This target asks a nanobody to hold a shallow, mixed surface. Small hydrophobic side chains, mostly alanine and valine, offer little to grip, and polar and charged groups sit among them. A good binder must cover the greasy parts closely while giving the polar parts suitable partners. The target is a gluconokinase from Liliopsida, an enzyme that phosphorylates gluconate; the chain shown may be one domain of it.

Everything below, structures and rankings alike, comes from a prediction model and has not been tested at the bench.

Target sequence: MAGSDLLRPDPATGLAIVIMGVSGCGKSTVAAMLADALGCGFVEADDYHSHANKGRGEDFAVSCSALRLKYREVLRQGDISYKPGSYETCRVKFVCLEASAEVIAGRVERRAAEGGHFMPASLVRSQLDLLEIDAAEGITVVDATVPAHAIVQATVAQFRDELASMAC

Starting nanobody: QVQLQESGGGLVQAGGSLRLSCAASGSIFSILMEGWYRQAPGKEREQVAGIMSDGSTNYADSVKGRFTISRDNDTVYLQMNSLKPEDTAVYYCAALVLERGGTPYISFYWGQGTQVTVSS

In silico complex, binder last:
């Protein structure tokens, strides 16, 4: 077993595209919009139950904090053909949303004012301190102030040749 | 490293037309797409139209059939017809750029904006 309840995309035809970053950076919004754009499933991995309906040759859009390399390796093992370090051929892809603590704090305050869950600034800072991106992974980093629809379009363009939804 | 300069804004009567231009200049970065955004006083900036590197386009529902985005070399245009007072806003050109390298980085560049005012 790949040791995870996470997505296991078909190595030949489908991708799992993980939108990662700290809480409040917009990853769930972007992942949901990406799923809509591709006509594929959306998985909120931080909420658990990511394991259902995997491996059907479909693309998936995933929202997951995935702040540390070892955590991303667990996700990559959802591709049964993955060998550690072979990032480019892995069918689990990552896009990281990057924002300053100030930007994230403003988004959290606005979400709380609209009736959403409040997150204190100290928790935001703590998550930013945990975030590590290893350049060898080749993870595309996107300024989180880029409009969500543009992040989606860039993500589709980046993975166009590998996406099952675009094979048509 | 990408610089965007808008032109063509101004005052026009309802029902009229304007054509906005956006000239792009700068470094060797790859532009993935370009677009027009607008921001009316007291409102959030919203996308009006986008054009991808392959030439495909998209529009906000509020402007479909009235506005047309196009690209000629390094210049992107927004033809705005049948203008309404609610189209009054500052219009911004924007470019989505991928900087390739060890860690690929995507960023968004904005122009300075051009005022469009549609009088009733």

Residues are numbered sequentially along each chain, not by an antibody scheme. On the target, the site combines a loop around Ile139 to Pro147 with helical residues including His149, Ala150, Gln153 and Ala154. On the binder, CDR3 supplies most of the contacts. Its Pro104, Tyr105 and Ile106 lie along the target loop, while Leu96 and Phe108 face the helix. Met33, Met52 and Asn58 reach Gln153 from the other two CDRs, and framework residues Tyr37 and Gln47 meet His149. This nanobody is the first template.

## Mutant 1: Phe108→Trp

Phe108, late in CDR3, packs against target Val146, Pro147 and Ala150. The mutation keeps an aromatic ring but enlarges it. Record: Phe108→Trp; predicted standing against the template: far below it. The model finds no placement it trusts, so there are no new contacts to interpret. The larger ring may simply be too big for this spot. The template stays.

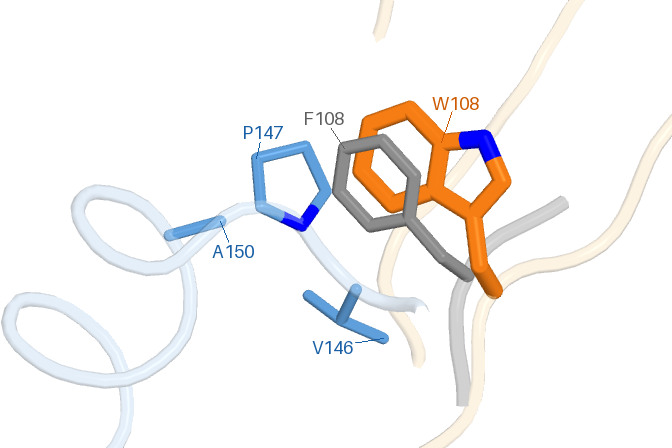
Phe108→Trp, with the old side chain in gray, the new one in orange and target residues Val146, Pro147 and Ala150 in blue. In every panel, a dashed line is a polar contact in that particular model; only those that persist from model to model count as bonds in the text.

## Mutant 2: Met33→Asp

Met33 in CDR1 lays a flexible, hydrophobic side chain on target Ala150 and Gln153. Aspartate is shorter and negatively charged. It would seem that Met33→Asp leaves predicted affinity for the target much lower. Again the model commits to no pose. A likely reason is that a charge is costly beside Ala150, which cannot offset it. The template is unchanged.

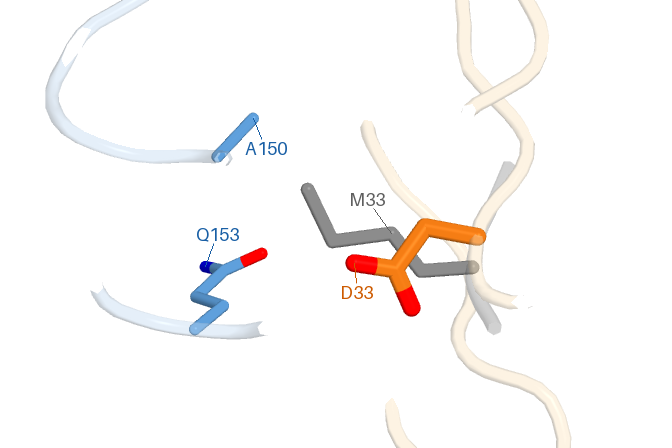
Met33→Asp beside target residues Ala150 and Gln153.

## Mutant 3: Phe108→Arg

The same Phe108, with its contacts to Val146, Pro147 and Ala150, now gives way to a long, positively charged side chain. As a result of Phe108→Arg, predicted affinity decreases sharply. No reliable pose emerges. Arginine probably trades hydrophobic contact for a charge that these three residues cannot satisfy. The template carries on as before.

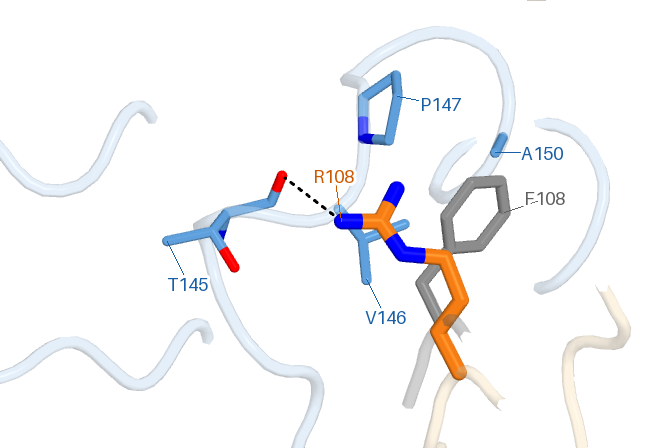
Phe108→Arg near target residues Thr145, Val146, Pro147 and Ala150.

## Mutant 4: Phe108→Glu

This mutation puts the opposite charge at the same place, against the same three target residues. The short version for Phe108→Glu: likely much worse binding, by the model's estimate. The binder's placement is once more uncertain. Since either charge fares badly here, the loss of a hydrophobic ring looks a likelier cause than the sign of the charge. The template remains in use.

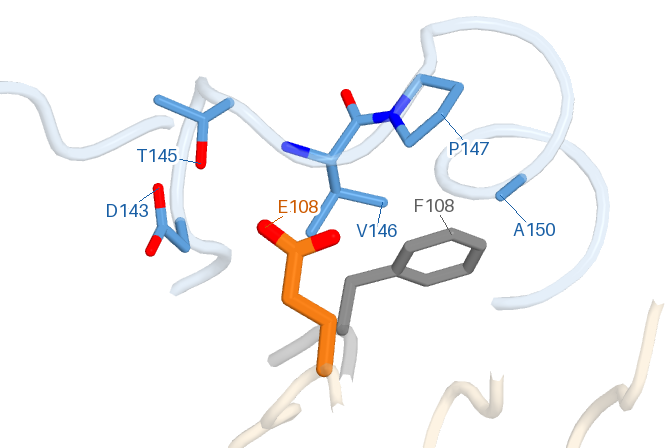
Phe108→Glu, with the mutant laid onto the earlier design's pose, near target residues Asp143, Thr145, Val146, Pro147 and Ala150.

## Mutant 5: Pro104→Arg

Pro104 in CDR3 packs on target Thr140, and its backbone hydrogen-bonds to the backbone of Val141. Arginine brings length and positive charge. With Pro104→Arg, the binder appears, in the model, to bind the target more tightly. The backbone bond to Val141 survives, but the packing on Thr140 goes, as do Leu96's contact with Ala154 and Phe108's with Ala150. These contacts do not explain the gain. Arg104 enters the template.

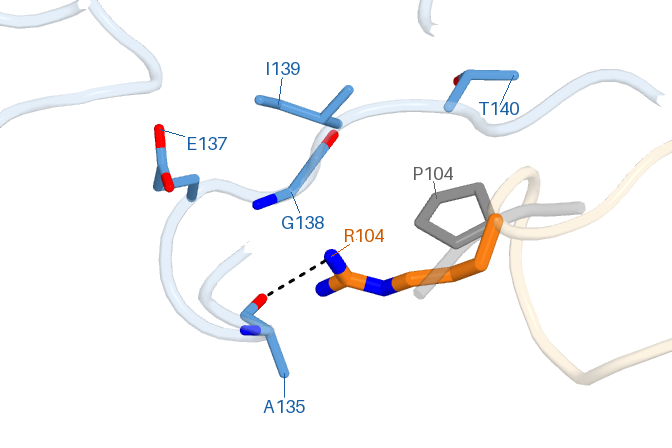
Pro104→Arg near target residues Ala135, Glu137, Gly138, Ile139 and Thr140.

## Mutant 6: Phe108→Trp, with Arg104

Tryptophan is tried again, now on the Arg104 template, where Phe108 packs on Val146 and Pro147. Curator note: with Phe108→Trp in place, the binder plausibly binds the target far worse, as predicted. This time a pose is visible. Trp108 keeps both contacts and adds Ala150, while Asn58 loses its hydrogen bond to Gln153. More contact at position 108 does not help, perhaps because the extra bulk disturbs the fit elsewhere. The template keeps Phe108.

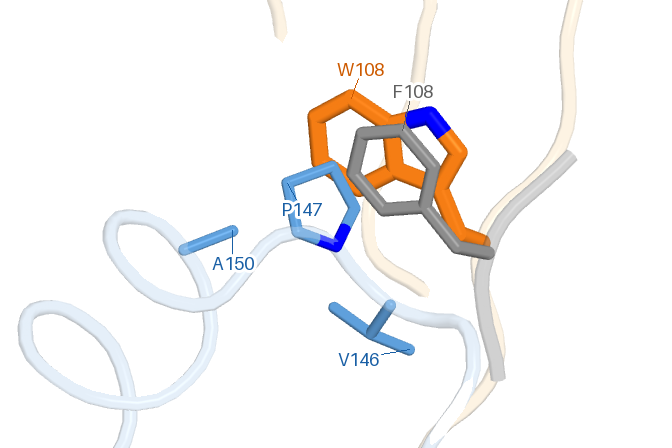
Phe108→Trp on the Arg104 template, with target residues Val146, Pro147 and Ala150.

## Mutant 7: Arg104→Tyr

Arg104's one steady contact is the backbone hydrogen bond to Val141. Tyrosine replaces its charge with an aromatic ring. Record: Arg104→Tyr; predicted standing against the template: far below it. Tyr104 keeps the backbone bond and packs on Thr140, and Leu96 regains Ala154, but Met33 loses Ala150. The contact changes are mixed and do not account for so large a drop; the lost positive charge may matter. Arg104 stays in the template.

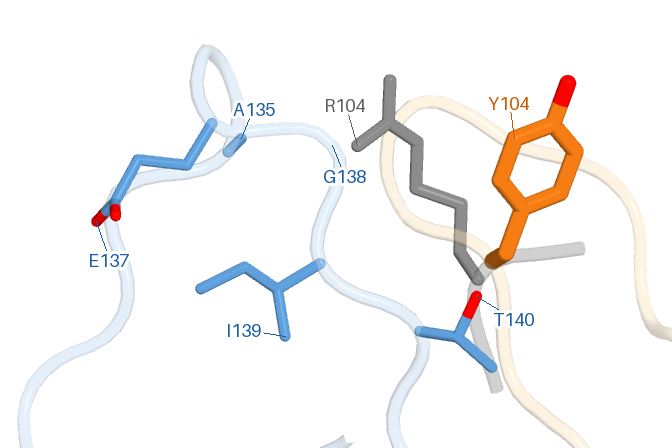
Arg104→Tyr near target residues Ala135, Glu137, Gly138, Ile139 and Thr140.

## Mutant 8: Met33→Asp, with Arg104

Met33 still packs on Ala150 and Gln153 in this template, and aspartate is tested there a second time. It would seem that Met33→Asp leaves predicted affinity much lower. As in the first background, no trustworthy pose appears. Arg104 does not rescue the change, which fits the idea that this contact needs a hydrophobic side chain. The template is kept.

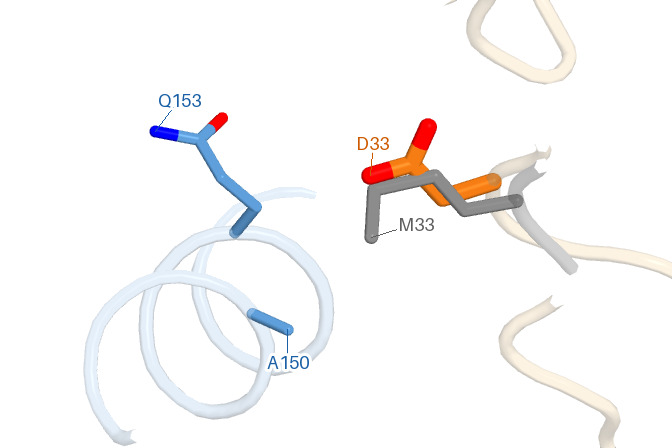
Met33→Asp on the Arg104 template, beside target residues Ala150 and Gln153.

## Mutant 9: Leu96→Val

Leu96, at the start of CDR3, packs on target Val146. Valine is also hydrophobic but shorter. As a result of Leu96→Val, predicted affinity decreases. Val96 loses Val146 and makes only slight contact with Ala150 and Ala154, although Phe108 picks up Ala150. The smaller side chain probably covers too little of the surface. Leu96 stays in the template.

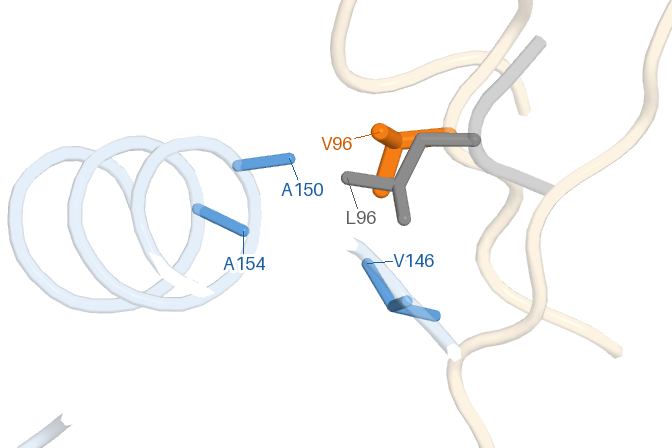
Leu96→Val near target residues Val146, Ala150 and Ala154.

## Mutant 10: Thr103→Ile

Thr103 in CDR3 has no steady contact with the target in this template. Isoleucine exchanges its hydroxyl for a larger, wholly hydrophobic side chain. The short version for Thr103→Ile: likely better binding, according to the model. Ile103 packs on Leu128, Ala135 and Val141, a hydrophobic match that plausibly drives the gain. Neighboring Tyr105 also gains hydrogen bonds to Glu98 and Asp143 and packs on Glu98. Ile103 joins Arg104 in the template.

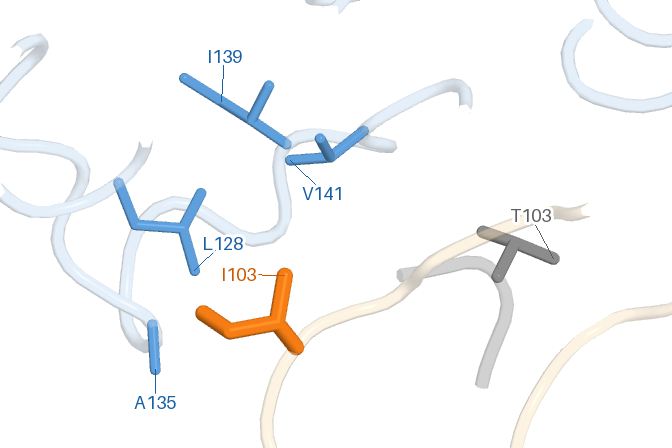
Thr103→Ile, with the old binder laid onto the new pose, near target residues Leu128, Ala135, Ile139 and Val141.

## Mutant 11: Tyr105→Met

Tyr105 now hydrogen-bonds to Glu98 and Asp143 and packs on both, as well as on Val141. Methionine is hydrophobic and lacks the hydroxyl. With Tyr105→Met, the binder appears to bind the target less tightly in the prediction. Met105 keeps only the Val141 packing, and Asp54 in CDR2 loses its salt bridge with Arg160. The missing polar contacts are a reasonable explanation. Tyr105 is retained.

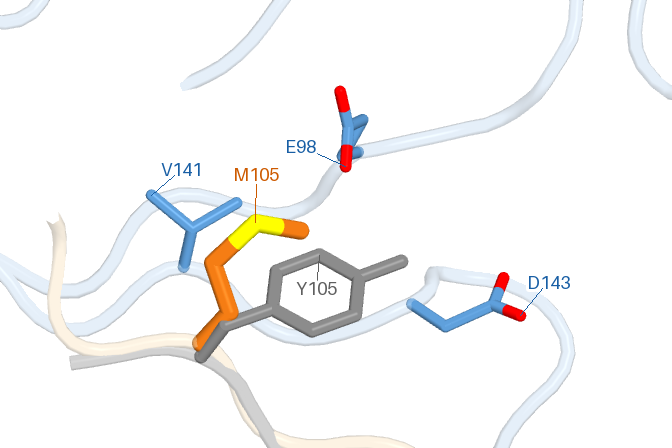
Tyr105→Met near target residues Glu98, Val141 and Asp143.

## Mutant 12: Gly102→Pro

Gly102 sits at the edge of the interface, in slight contact with Ala135. Proline makes the backbone stiffer there. Curator note: with Gly102→Pro in place, the binder plausibly binds the target about the same, as modeled. Pro102 has the same marginal contact with Ala135, in keeping with a position that contributes little directly. The mutation is not carried forward.

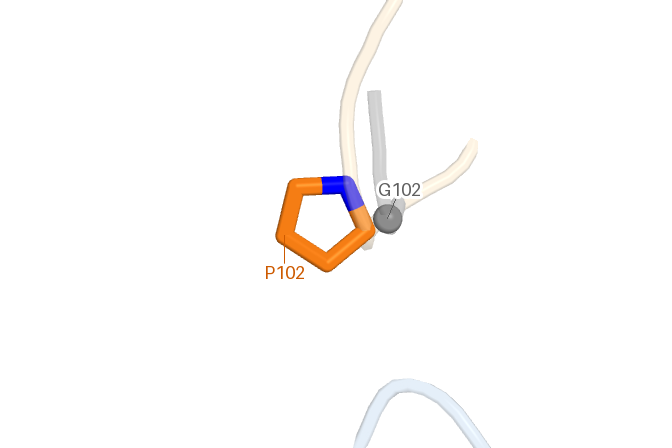
Gly102→Pro, at a position with no target residue close enough to be drawn.

## Mutant 13: Ile106→Phe

Ile106 packs on Thr140 and Val142, while its backbone hydrogen-bonds to the backbones of Val141 and Asp143. Phenylalanine is hydrophobic too, but bulkier. Record: Ile106→Phe; predicted standing against the template: below it. Phe106 reproduces every one of those contacts; the only listed loss is Tyr105's packing on Glu98. The larger ring may crowd its neighbor, though the evidence is thin. The template keeps Ile106.

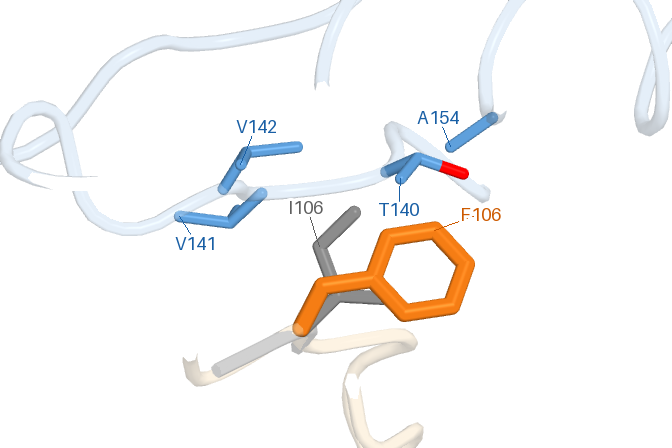
Ile106→Phe near target residues Thr140, Val141, Val142 and Ala154.

## Mutant 14: Arg104→Lys

In the current template, Arg104 hydrogen-bonds to Thr140 and packs on it, besides its backbone bond to Val141. Lysine preserves the positive charge. It would seem that Arg104→Lys leaves predicted affinity lower. The packing and backbone bond remain, but the hydrogen bond to Thr140 disappears, and Met33 loses Gln153. Charge alone apparently does not replace arginine. Arg104 stays.

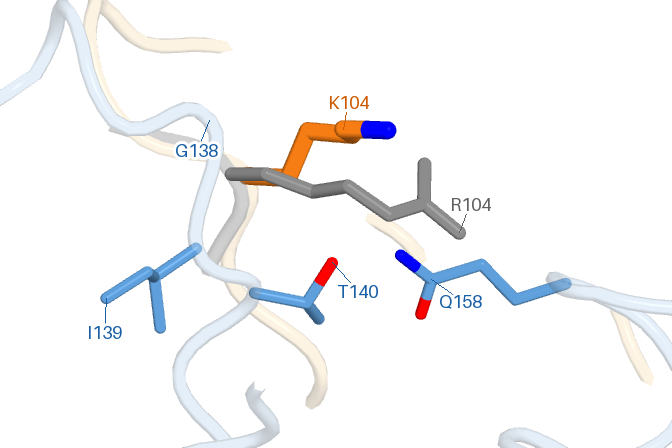
Arg104→Lys near target residues Gly138, Ile139, Thr140 and Gln158.

## Mutant 15: Arg104→Leu

Leucine takes the place of the same arginine, removing both its charge and its hydrogen-bonding ability. As a result of Arg104→Leu, predicted affinity decreases. Leu104 still packs on Thr140 and keeps the backbone bond to Val141; only the hydrogen bond to Thr140 is lost. That loss is the simplest explanation. The template is unaltered.

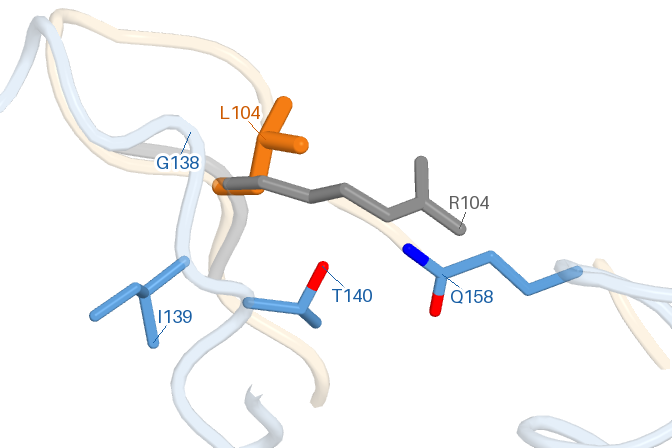
Arg104→Leu near target residues Gly138, Ile139, Thr140 and Gln158.

## Mutant 16: Arg104→Tyr, with Ile103

Tyrosine returns at position 104, now beside Ile103, replacing an arginine that bonds to Thr140 and Val141. The short version for Arg104→Tyr: likely much worse binding, in the model's view. Tyr104 shows the same contacts as Leu104, without the Thr140 hydrogen bond. That loss may contribute, but the contacts do not show why tyrosine falls so far. Arg104 remains.

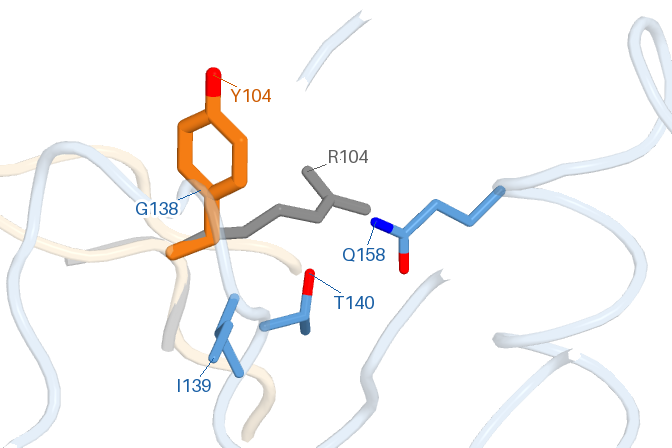
Arg104→Tyr on the Ile103 template, near target residues Gly138, Ile139, Thr140 and Gln158.

## What this target wants from a binder

The best design overall is the template carrying Pro104→Arg and Thr103→Ile, predicted to bind far better than the starting nanobody.

Final design: QVQLQESGGGLVQAGGSLRLSCAASGSIFSILMEGWYRQAPGKEREQVAGIMSDGSTNYADSVKGRFTISRDNDTVYLQMNSLKPEDTAVYYCAALVLERGGIRYISFYWGQGTQVTVSS

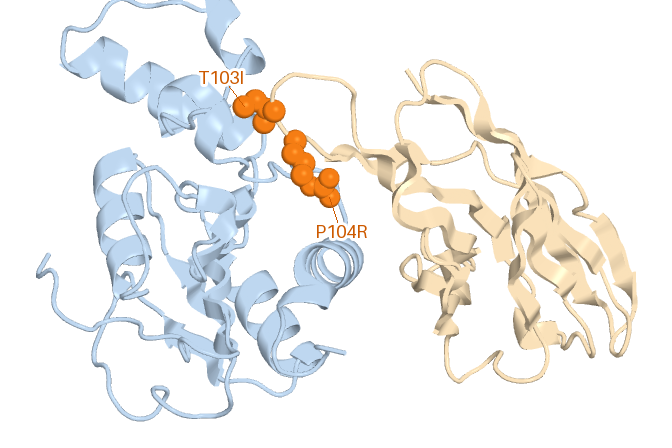
The whole final complex, with the target in pale blue, the binder in pale orange and the side chains that differ from the start as orange spheres.

The predictions favor a CDR3 that lies along the target loop and presents a different kind of side chain at each step. Position 103 wants a hydrophobic residue such as isoleucine to meet Leu128, Ala135 and Val141. Position 104 favors arginine over proline, lysine, leucine and tyrosine; its hydrogen bond to Thr140 is a plausible part of the reason, but not a complete one. Position 105 favors tyrosine, which pairs ring packing with polar contacts to Glu98 and Asp143. Position 106 suits isoleucine better than a bulkier phenylalanine.

Facing the helix, position 108 wants phenylalanine: tryptophan and either charge are all predicted to be much worse. Position 96 prefers leucine's reach to valine's, and position 33 should stay hydrophobic, since aspartate fails in both backgrounds. Position 102 seems tolerant, at least of proline. The changes to avoid are charges at 33 or 108, extra bulk at 106 or 108, and the loss of arginine at 104. Added contact is not a dependable guide by itself, as tryptophan at 108 shows.